The target was the DUF7344 domain-containing protein from Halorussus, possibly a single domain of it.

Target sequence: MQNTTHSHTPTEQSLDTIFELVRNPRRRYAISVLSDRESPLSVSELAAAVARRTEDPDLDRPPATPDEVAGSLHHVHLPKMADANVVAYDAETGEVSLARADAVAPFVEAADDFQ

Starting nanobody, numbered sequentially along the chain: QVQLQESGGGLVQAGGSLRLSCAASGRTNGIILMGWYRQAPGKERELVATIFHNGRATYADSVRGRFTIARDNAKNTVYLQMNSLNPEDTAVYYCNADQLNRHTNDLLKYWGQGTQVTVSS

In silico complex, binder last:
Amino acid sequence: MQNTTHSHTPTEQSLDTIFELVRNPRRRYAISVLSDRESPLSVSELAAAVARRTEDPDLDRPPATPDEVAGSLHHVHLPKMADANVVAYDAETGEVSLARADAVAPFVEAADDFQ
Amino acid sequence: QVQLQESGGGLVQAGGSLRLSCAASGRTNGIILMGWYRQAPGKERELVATIFHNGRATYADSVRGRFTIARDNAKNTVYLQMNSLNPEDTAVYYCNADQLNRHTNDLLKYWGQGTQVTVSS
């Protein structure tokens, strides 16, 4: 008999969900910043730190401004990450913290090895 | 730019074992994650096991304790040792790799063509 009694396999789905979230570079930058700092951060603090990561001259893309990053974090990325329980995001206060540090730590560590 | 080649599938009796291999070739720098998915007839593709280049592995609950994933970074090869196989493990097994592109910061996903595993009762 399989050891899982729930309607889905949370570990499998959690890893797939985290993997799909980290495909977007801004979400990866956001997770890295939240992993490195004491939480919570404001969306504006997070956006400024993410925007600085886009200033890398080796990237094939123009850098993003803090305002552009804040907009995409607020409207798109933070809601997606919160729905997956990767972050806790209070849209009214604008506070963000990392919720599943143990689930994202292996990816952050692996990505750091190649940066 | 990365090609994945699986091998080791086949027919096996319930309770038996198989070892799958998947070799990555091409421009393989930056492969941070390799793993195995499977797809049984009429079902969605599902995660079986993954392994980061540093050796940290994750398993689906349905295979934990029966399957072992291992990675040889020098050969860009991932292995799946499958023990105590049962008919529910019957599926096409797909290798995947995820590569960080340092120029775009995109995470690129590559798939093999798949290898059939059939477990008879």
């Amino acid at each position: 008999m399989q050891n899982t009694t729930h309607s889905h396999t949370p570990t499998e789905q959690s890893l797939d969900t985290i993997f799909e979230l980290v495909r977007n570079p801004r979400r990866r930058y956001a997770i890295s910043v939240l992993s490195d700092r004491e939480s919570p951060l404001s969306v504006s603090e997070l956006a400024a730190a993410v925007a600085r990561r886009t200033e890398d001259p080796d990237l094939d893309r123009p850098p993003a401004t803090p305002d552009e990053v804040a907009g995409s974090l607020h409207h798109v990325h933070l809601p997606k990450m919160a729905d997956a329980n990767v972050v806790a995001y209070d849209a009214e206060t604008g506070e963000v913290s990392l919720a599943r540090a143990d689930a994202v730590a292996p990816f952050v560590e692996a990505a750091d090895d190649f940066q | 730019q990365v090609q994945l080649q699986e091998s080791g599938g086949g027919l096996v009796q319930a309770g038996g074992s198989l070892r799958l291999s998947c070799a990555a070739s091409g421009r393989t720098n930056g492969i941070i994650l390799m793993g195995w998915y499977r797809q049984a007839p009429g079902k969605e593709r599902e995660l079986v096991a993954t392994i980061f280049h540093n050796g940290r592995a994750t398993y689906a609950d349905s295979v934990r304790g029966r399957f072992t994933i291992a990675r040889d970074n020098a050969k860009n090869t991932v292995y799946l040792q499958m023990n105590s196989l049962n008919p529910e493990d019957t599926a096409v097994y797909y290798c995947n790799a995820d590569q960080l592109n340092r120029h775009t910061n995109d995470l690129l996903k590559y798939w093999g063509q798949g290898t059939q595993v059939t477990v008879s009762s």

All structures and effects described here were computed rather than measured, and real binding may differ.

## Mutant 1: L100Y

Following L100Y, the target was predicted to be bound worse than by the running best, at this point the starting nanobody. L100, in CDR3, had only grazed target R28, F114 and Q115. The mutant could not be placed reliably, so whether the larger tyrosine crowded this site remained unknown. Leucine was retained.

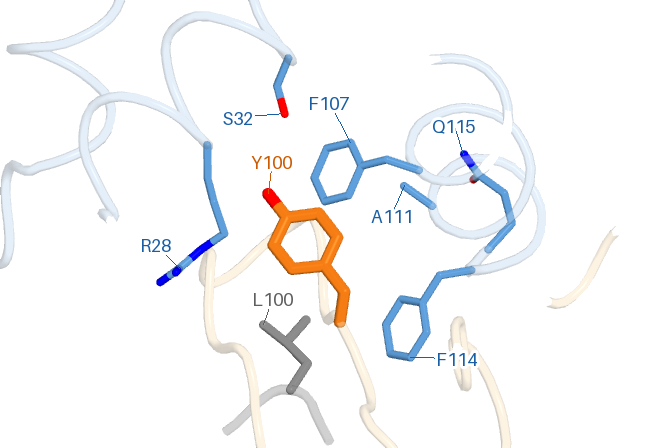
L100Y near target R28, F114 and Q115, with the old side chain in gray, the new one in orange and target residues in blue. Each close-up shows one of several predicted models, with close polar atoms joined by dashes; the text follows the consensus of the predictions, so the two can differ.

## Mutant 2: D106G

D106G likely disfavored complex formation and was dropped. This CDR3 aspartate lay at the margin of target P25 and R28, and the mutant had no dependable binding geometry. Such faint contacts did not explain the loss, although glycine may have loosened the loop or removed a useful negative charge near the target's arginine.

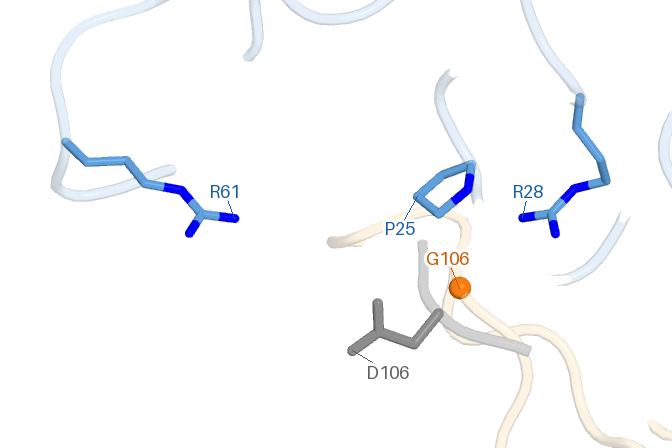
D106G with target P25, R28 and R61.

## Mutant 3: G30F and K109H

Against the target, the G30F/K109H variant was predicted to perform better, and it became the running best. In CDR1, G30 had scarcely reached target F114, whereas phenylalanine rested against it. In CDR3, K109 had held a positive charge close to target R23, while the largely neutral histidine packed against that arginine. Binder Y37 and L107 also gained packing with target D16 and R28, respectively. Added aromatic contact and relief of repulsion were both plausible causes.

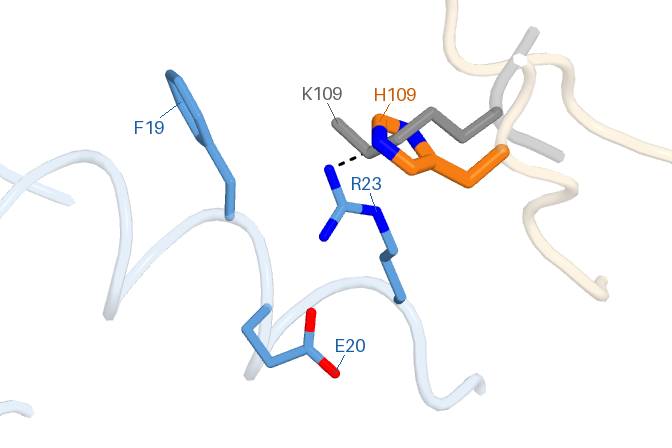
K109H with target F19, E20 and R23.

## Mutant 4: T104V

With T104V, binding was expected to be far weaker than for the running best. T104, in CDR3, had only brushed the target stretch of L59, D60 and R61, and the mutant's position was uncertain. Valine resembles threonine in shape but lacks its hydroxyl, which may have supported the loop or suited these polar surroundings. The contacts did not account for so large an effect, and threonine stayed.

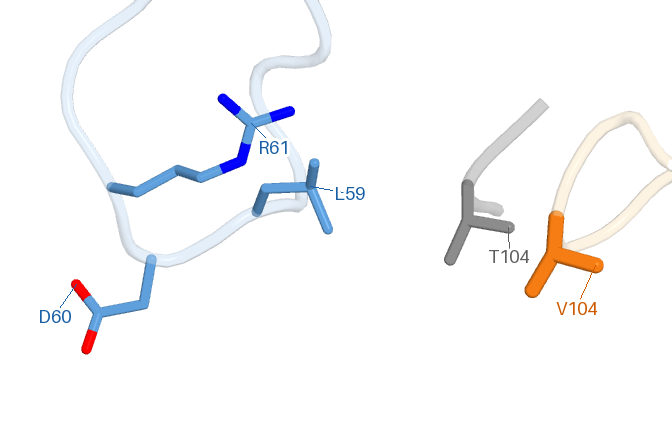
T104V beside target L59, D60 and R61.

## Mutant 5: F30N

F30N likely left complex formation about unchanged. Asparagine lay against target F114 as phenylalanine had, so an aromatic ring at this CDR1 position appeared dispensable in this background. The running best kept F30.

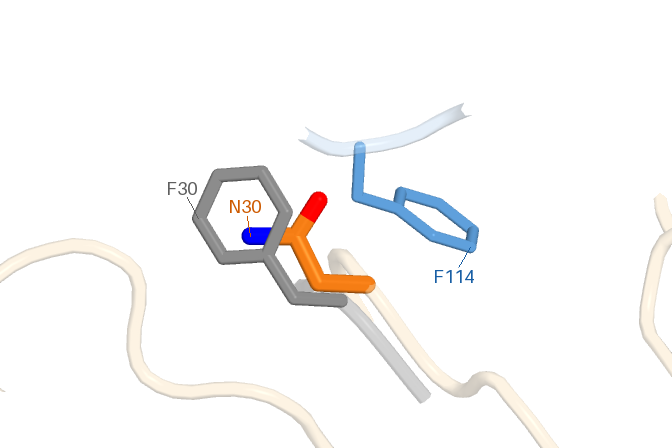
F30N next to target F114.

## Mutant 6: I32L and D106N

The I32L/D106N variant was predicted to perform worse than the running best and was set aside. I32, in CDR1, had packed against target F114, and in this background D106 had formed a salt bridge with target R61. Leucine moved the side-chain branch, and asparagine removed the charge that a salt bridge requires. With no trustworthy model of the complex, neither replacement could be singled out.

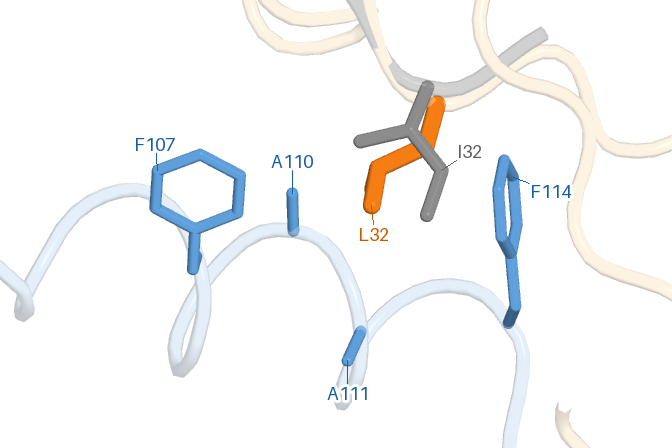
I32L among target F107, A110, A111 and F114.

## Mutant 7: H109Q

Following H109Q, the target was predicted to be bound better, and the mutant became the running best. Both histidine and glutamine at this CDR3 position packed against target R23, so the contacts alone did not explain the gain. A flexible, uncharged polar side chain may have been an easier neighbor for the arginine than either a ring or the original lysine.

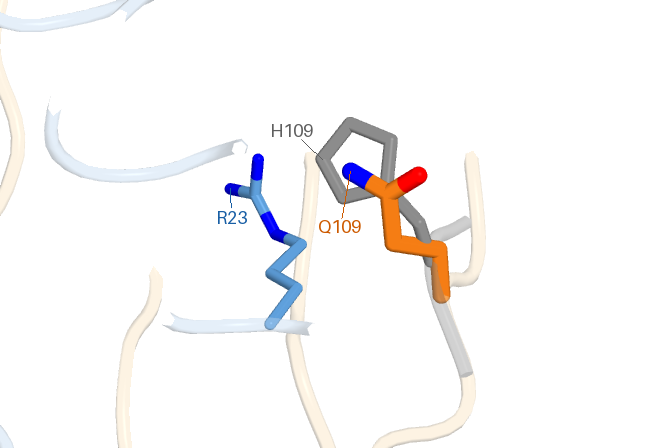
H109Q beside target R23.

## Mutant 8: L100M and D106G

Together, L100M and D106G likely disfavored complex formation, and neither was kept. Leucine had packed against target F114, and methionine also reached target A111, while position 106 remained peripheral to target P25 and R28. Binder I32 gained contact with target A110 and A111. However, binder L33 lost target F107, and N105 lost its packing with target P25 and a hydrogen bond to target R28. D106G had already been unfavorable alone, so methionine was not necessarily responsible.

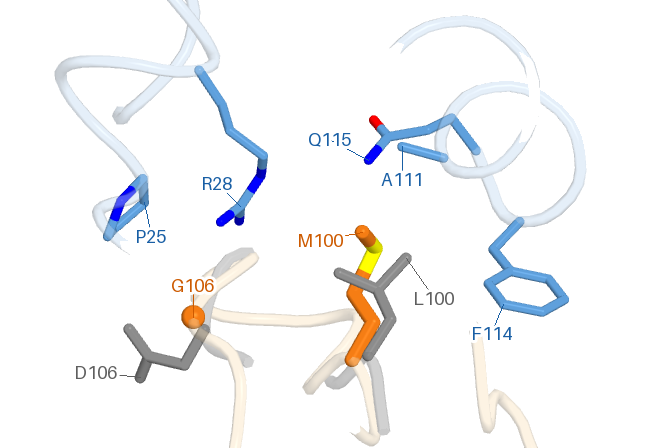
L100M and D106G with target P25, R28, A111, F114 and Q115.

## Mutant 9: N96W and D106K

The N96W/D106K variant was computed to perform far worse than the running best and was discarded. Both CDR3 residues had been marginal, N96 near target R23 and D106 near target P25 and R28. No reliable arrangement emerged for the mutant. Tryptophan may have been too bulky at the base of the loop, or lysine may have been repelled by the target's arginines.

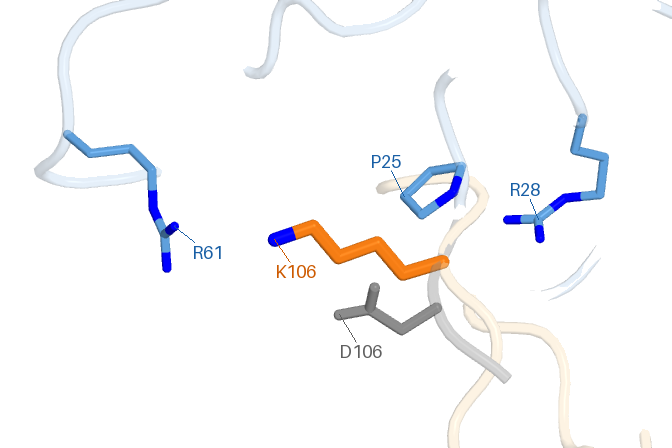
D106K near target P25, R28 and R61.

## Mutant 10: L100G and N105I

Following L100G and N105I, predicted binding fell far below that of the running best, which was retained. L100 had packed against target F114. N105, also in CDR3, had rested on target P25 and Y29 and hydrogen-bonded to target R28, partly through backbone. The mutant could not be positioned with confidence. Glycine removed a hydrophobic side chain, and isoleucine put a branched, nonpolar one at a partly polar site, so either could have contributed.

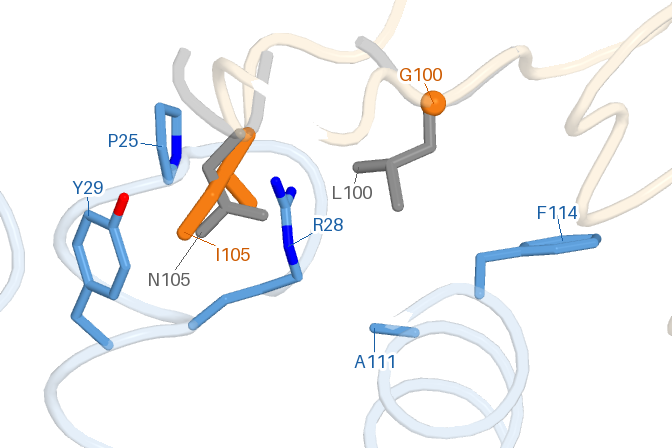
L100G and N105I laid onto the earlier design's pose, with target P25, R28, Y29, A111 and F114.

## Mutant 11: L100T and N105L

L100T with N105L likely disfavored complex formation strongly and was not adopted. The same contacts with target F114, P25, R28 and Y29 were at stake, and the geometry was again unresolved. This mutant and the previous one both shrank residue 100 and made residue 105 hydrophobic, so the two effects could not be separated.

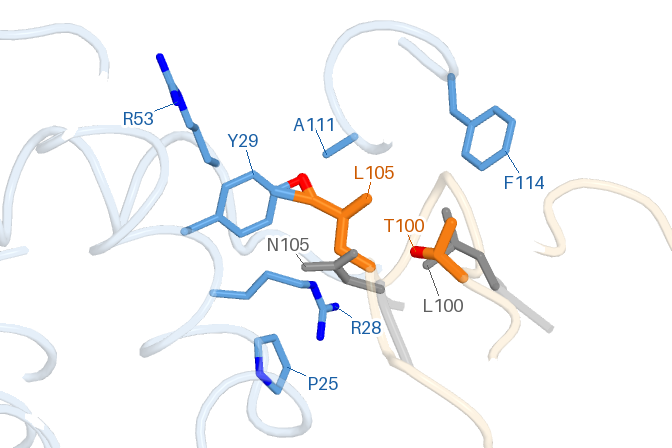
L100T and N105L with target P25, R28, Y29 and F114.

## Mutant 12: D98I

Against the target, the D98I variant was predicted to perform far better, and it became the running best. D98, in CDR3, had packed against target R23 and formed a salt bridge with it. Isoleucine instead met target F19 and F107, and the nanobody shifted on the target. Binder I32, Y37 and L100 gained packing with target A110, L15 and Q115, respectively. Binder T50 lost target F19, and hydrogen bonds from Y37 to target D16 and from N105 to target R28 were lost. Covering the target's aromatic surface with a nonpolar side chain appeared to outweigh the polar contacts given up.

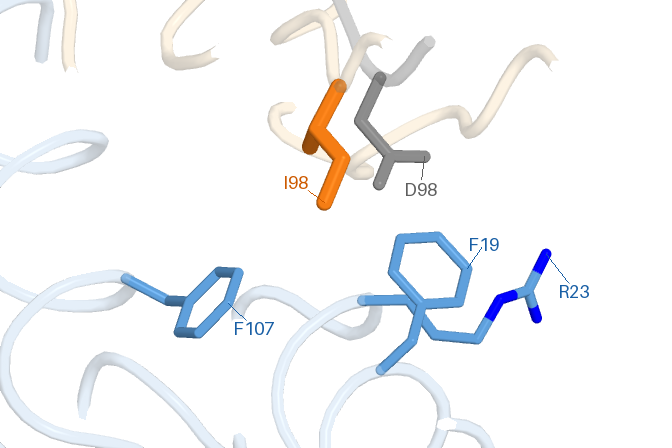
D98I with target F19, R23 and F107.

## Mutant 13: F30N

With F30N in the new background, the target was expected to be bound worse than by the running best. Asparagine still touched target F114, and binder N105 gained a hydrogen bond to target Q115. However, binder H53 lost its hydrogen bond to target D113, L100 lost target F114, and R102 lost a salt bridge with target D56. The contrast with mutant 5 suggested that the ring helped seat the nanobody in its shifted position. F30 was kept.

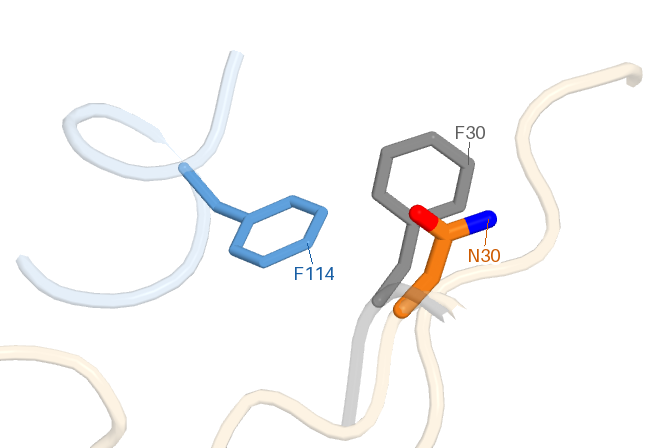
F30N against target F114.

## Mutant 14: L107E and L108I

The CDR3 pair L107E and L108I likely disfavored complex formation by a wide margin and was rejected. L107 had nestled among target F19, V22, R23 and R28, with a backbone-to-backbone hydrogen bond to target R23, whereas L108 had only skimmed target F19. The mutant had no credible placement. Putting a charge into the largely nonpolar site of L107 was the more plausible cause, although it was not tested alone.

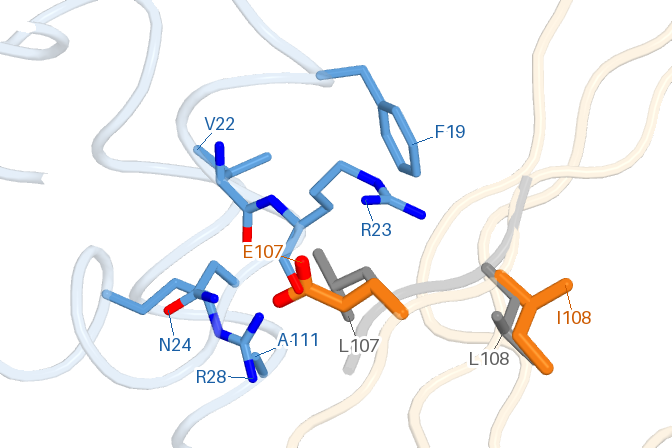
L107E and L108I laid onto the earlier design's pose, with target F19, V22, R23 and R28.

## Mutant 15: F30N and N105G

The F30N/N105G variant was predicted to perform worse than the running best and was not carried forward. Residue 30 still touched target F114. Glycine kept the backbone hydrogen bond to target R28 but gave up the packing of N105 with target P25, L59 and Q115 and its hydrogen bond to target Y29. Binder R102 lost its salt bridge with target D56, and H103 its hydrogen bonding to target D60. F30N alone had been unfavorable in this background, leaving the effect of glycine unclear.

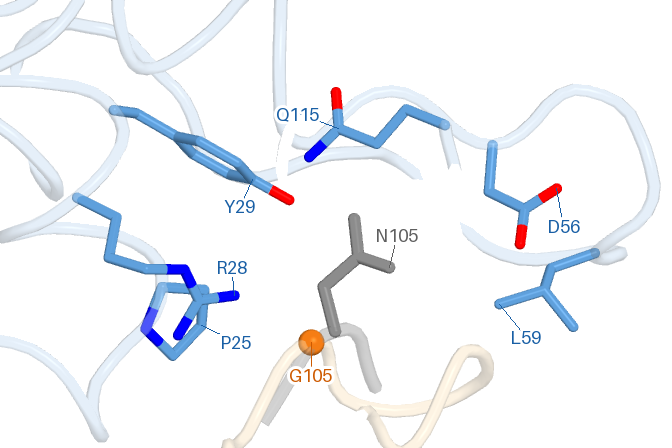
N105G with target P25, R28, Y29, L59 and Q115.

## Mutant 16: F52T and N105G

Following F52T and N105G, the target was predicted to be bound better, and both replacements entered the running best. In CDR2, F52 had covered target P106 and A110, while threonine touched only the latter. G105 again kept just the backbone hydrogen bond to target R28. In CDR1, L33 gained target P106 and A110, and I32 gained target A111, whereas binder H53 lost its contacts with target A110 and D113. The smaller threonine may have let CDR1 settle onto this helix, but neither replacement was tested alone.

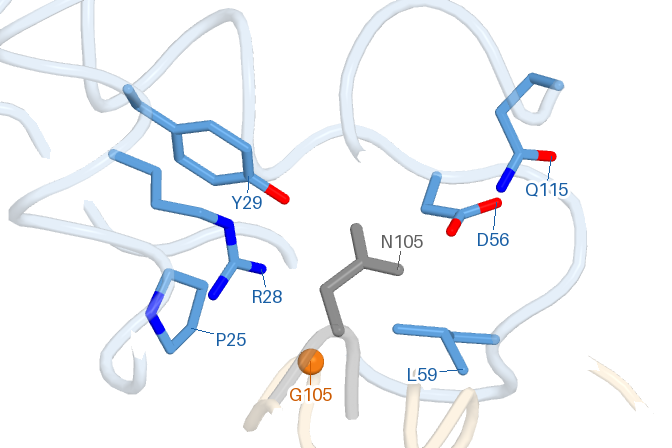
N105G near target P25, R28, Y29, L59 and Q115.

## Mutant 17: I98W

I98W likely had little effect on complex formation, and isoleucine was retained. Tryptophan kept target F19 and F107 and extended to target V22 and R23. Binder Y37 and W111 gained target F19, and Q109 hydrogen-bonded to target R23. In exchange, binder L107 lost target F19 and L33 lost target P106, although E44 moved away from the like-charged target E12. The site appeared to accept either hydrophobic residue, with the extra bulk largely redistributing contacts.

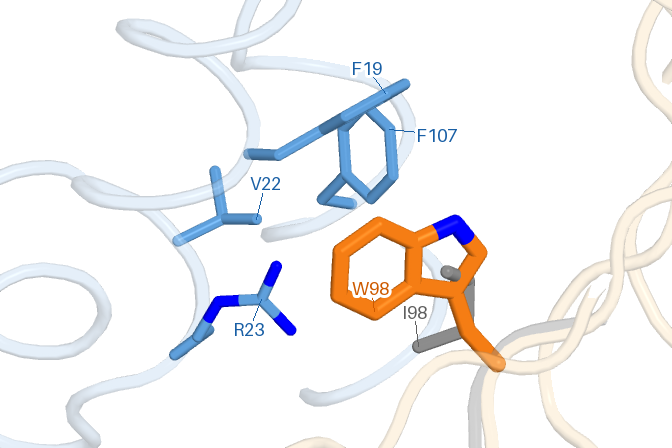
I98W with target F19, V22, R23 and F107.

## Mutant 18: I32M and L107W

The I32M/L107W variant was predicted to perform far worse than the running best and was dropped. Methionine kept target F114 but lost target A110 and A111. Tryptophan preserved the contacts of L107, including the backbone hydrogen bond, and added target A111. Binder T52 gained contacts with target E109 and D113, while H53 lost target F114 and R102 lost a salt bridge with target D58. Poorer CDR1 packing or displacement by the large ring could each have been responsible.

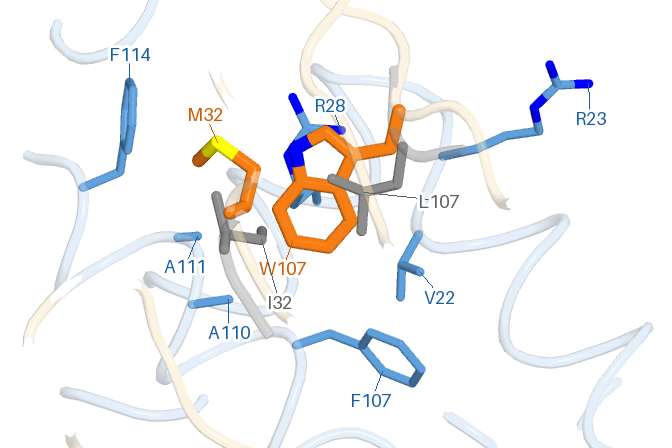
I32M and L107W with target V22, R23, R28, F107, A110, A111 and F114.

## Final design

The best design was mutant 16, which carried G30F, F52T, D98I, N105G and K109Q. It was predicted to bind far better than the starting nanobody, with a confidently modelled interface.

Final sequence: QVQLQESGGGLVQAGGSLRLSCAASGRTNFIILMGWYRQAPGKERELVATITHNGRATYADSVRGRFTIARDNAKNTVYLQMNSLNPEDTAVYYCNAIQLNRHTGDLLQYWGQGTQVTVSS

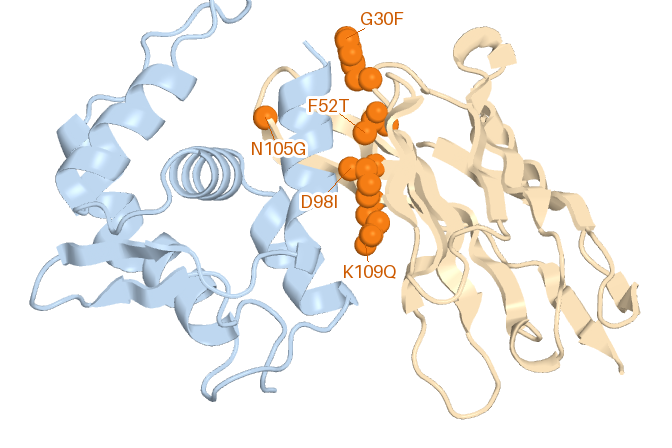
The final complex, with the target in pale blue, the binder in pale orange and the side chains that differ from the start as orange spheres.

## What the predictions favored

The predictions favored nonpolar coverage of the target's helices. Binder position 98 called for a hydrophobic side chain against target F19 and F107, with isoleucine and tryptophan about equal and isoleucine far ahead of the salt-bridging aspartate. L107 sat alongside, reaching target V22, R23 and R28 as well. Binder F30, I32 and L33 covered the target helix from P106 to F114, joined by H53 and a small T52, while framework Y37 and R45 met target L15.

Polar contacts bordered this core. Binder residues 105 and 107 made backbone hydrogen bonds to target R28 and R23, respectively. Binder R56 paired with target E109 and D113, and R102 with target D58. At binder position 109, uncharged glutamine was preferred.

The predictions argued against a positive charge beside target R23, and against tyrosine at binder position 100, valine at 104 or glycine at 106, even though the original residues there had barely met the target. Replacing I32 or L107, or placing a large nonpolar residue at 105, was also unfavorable, but these changes came only in pairs, so those cautions were less certain.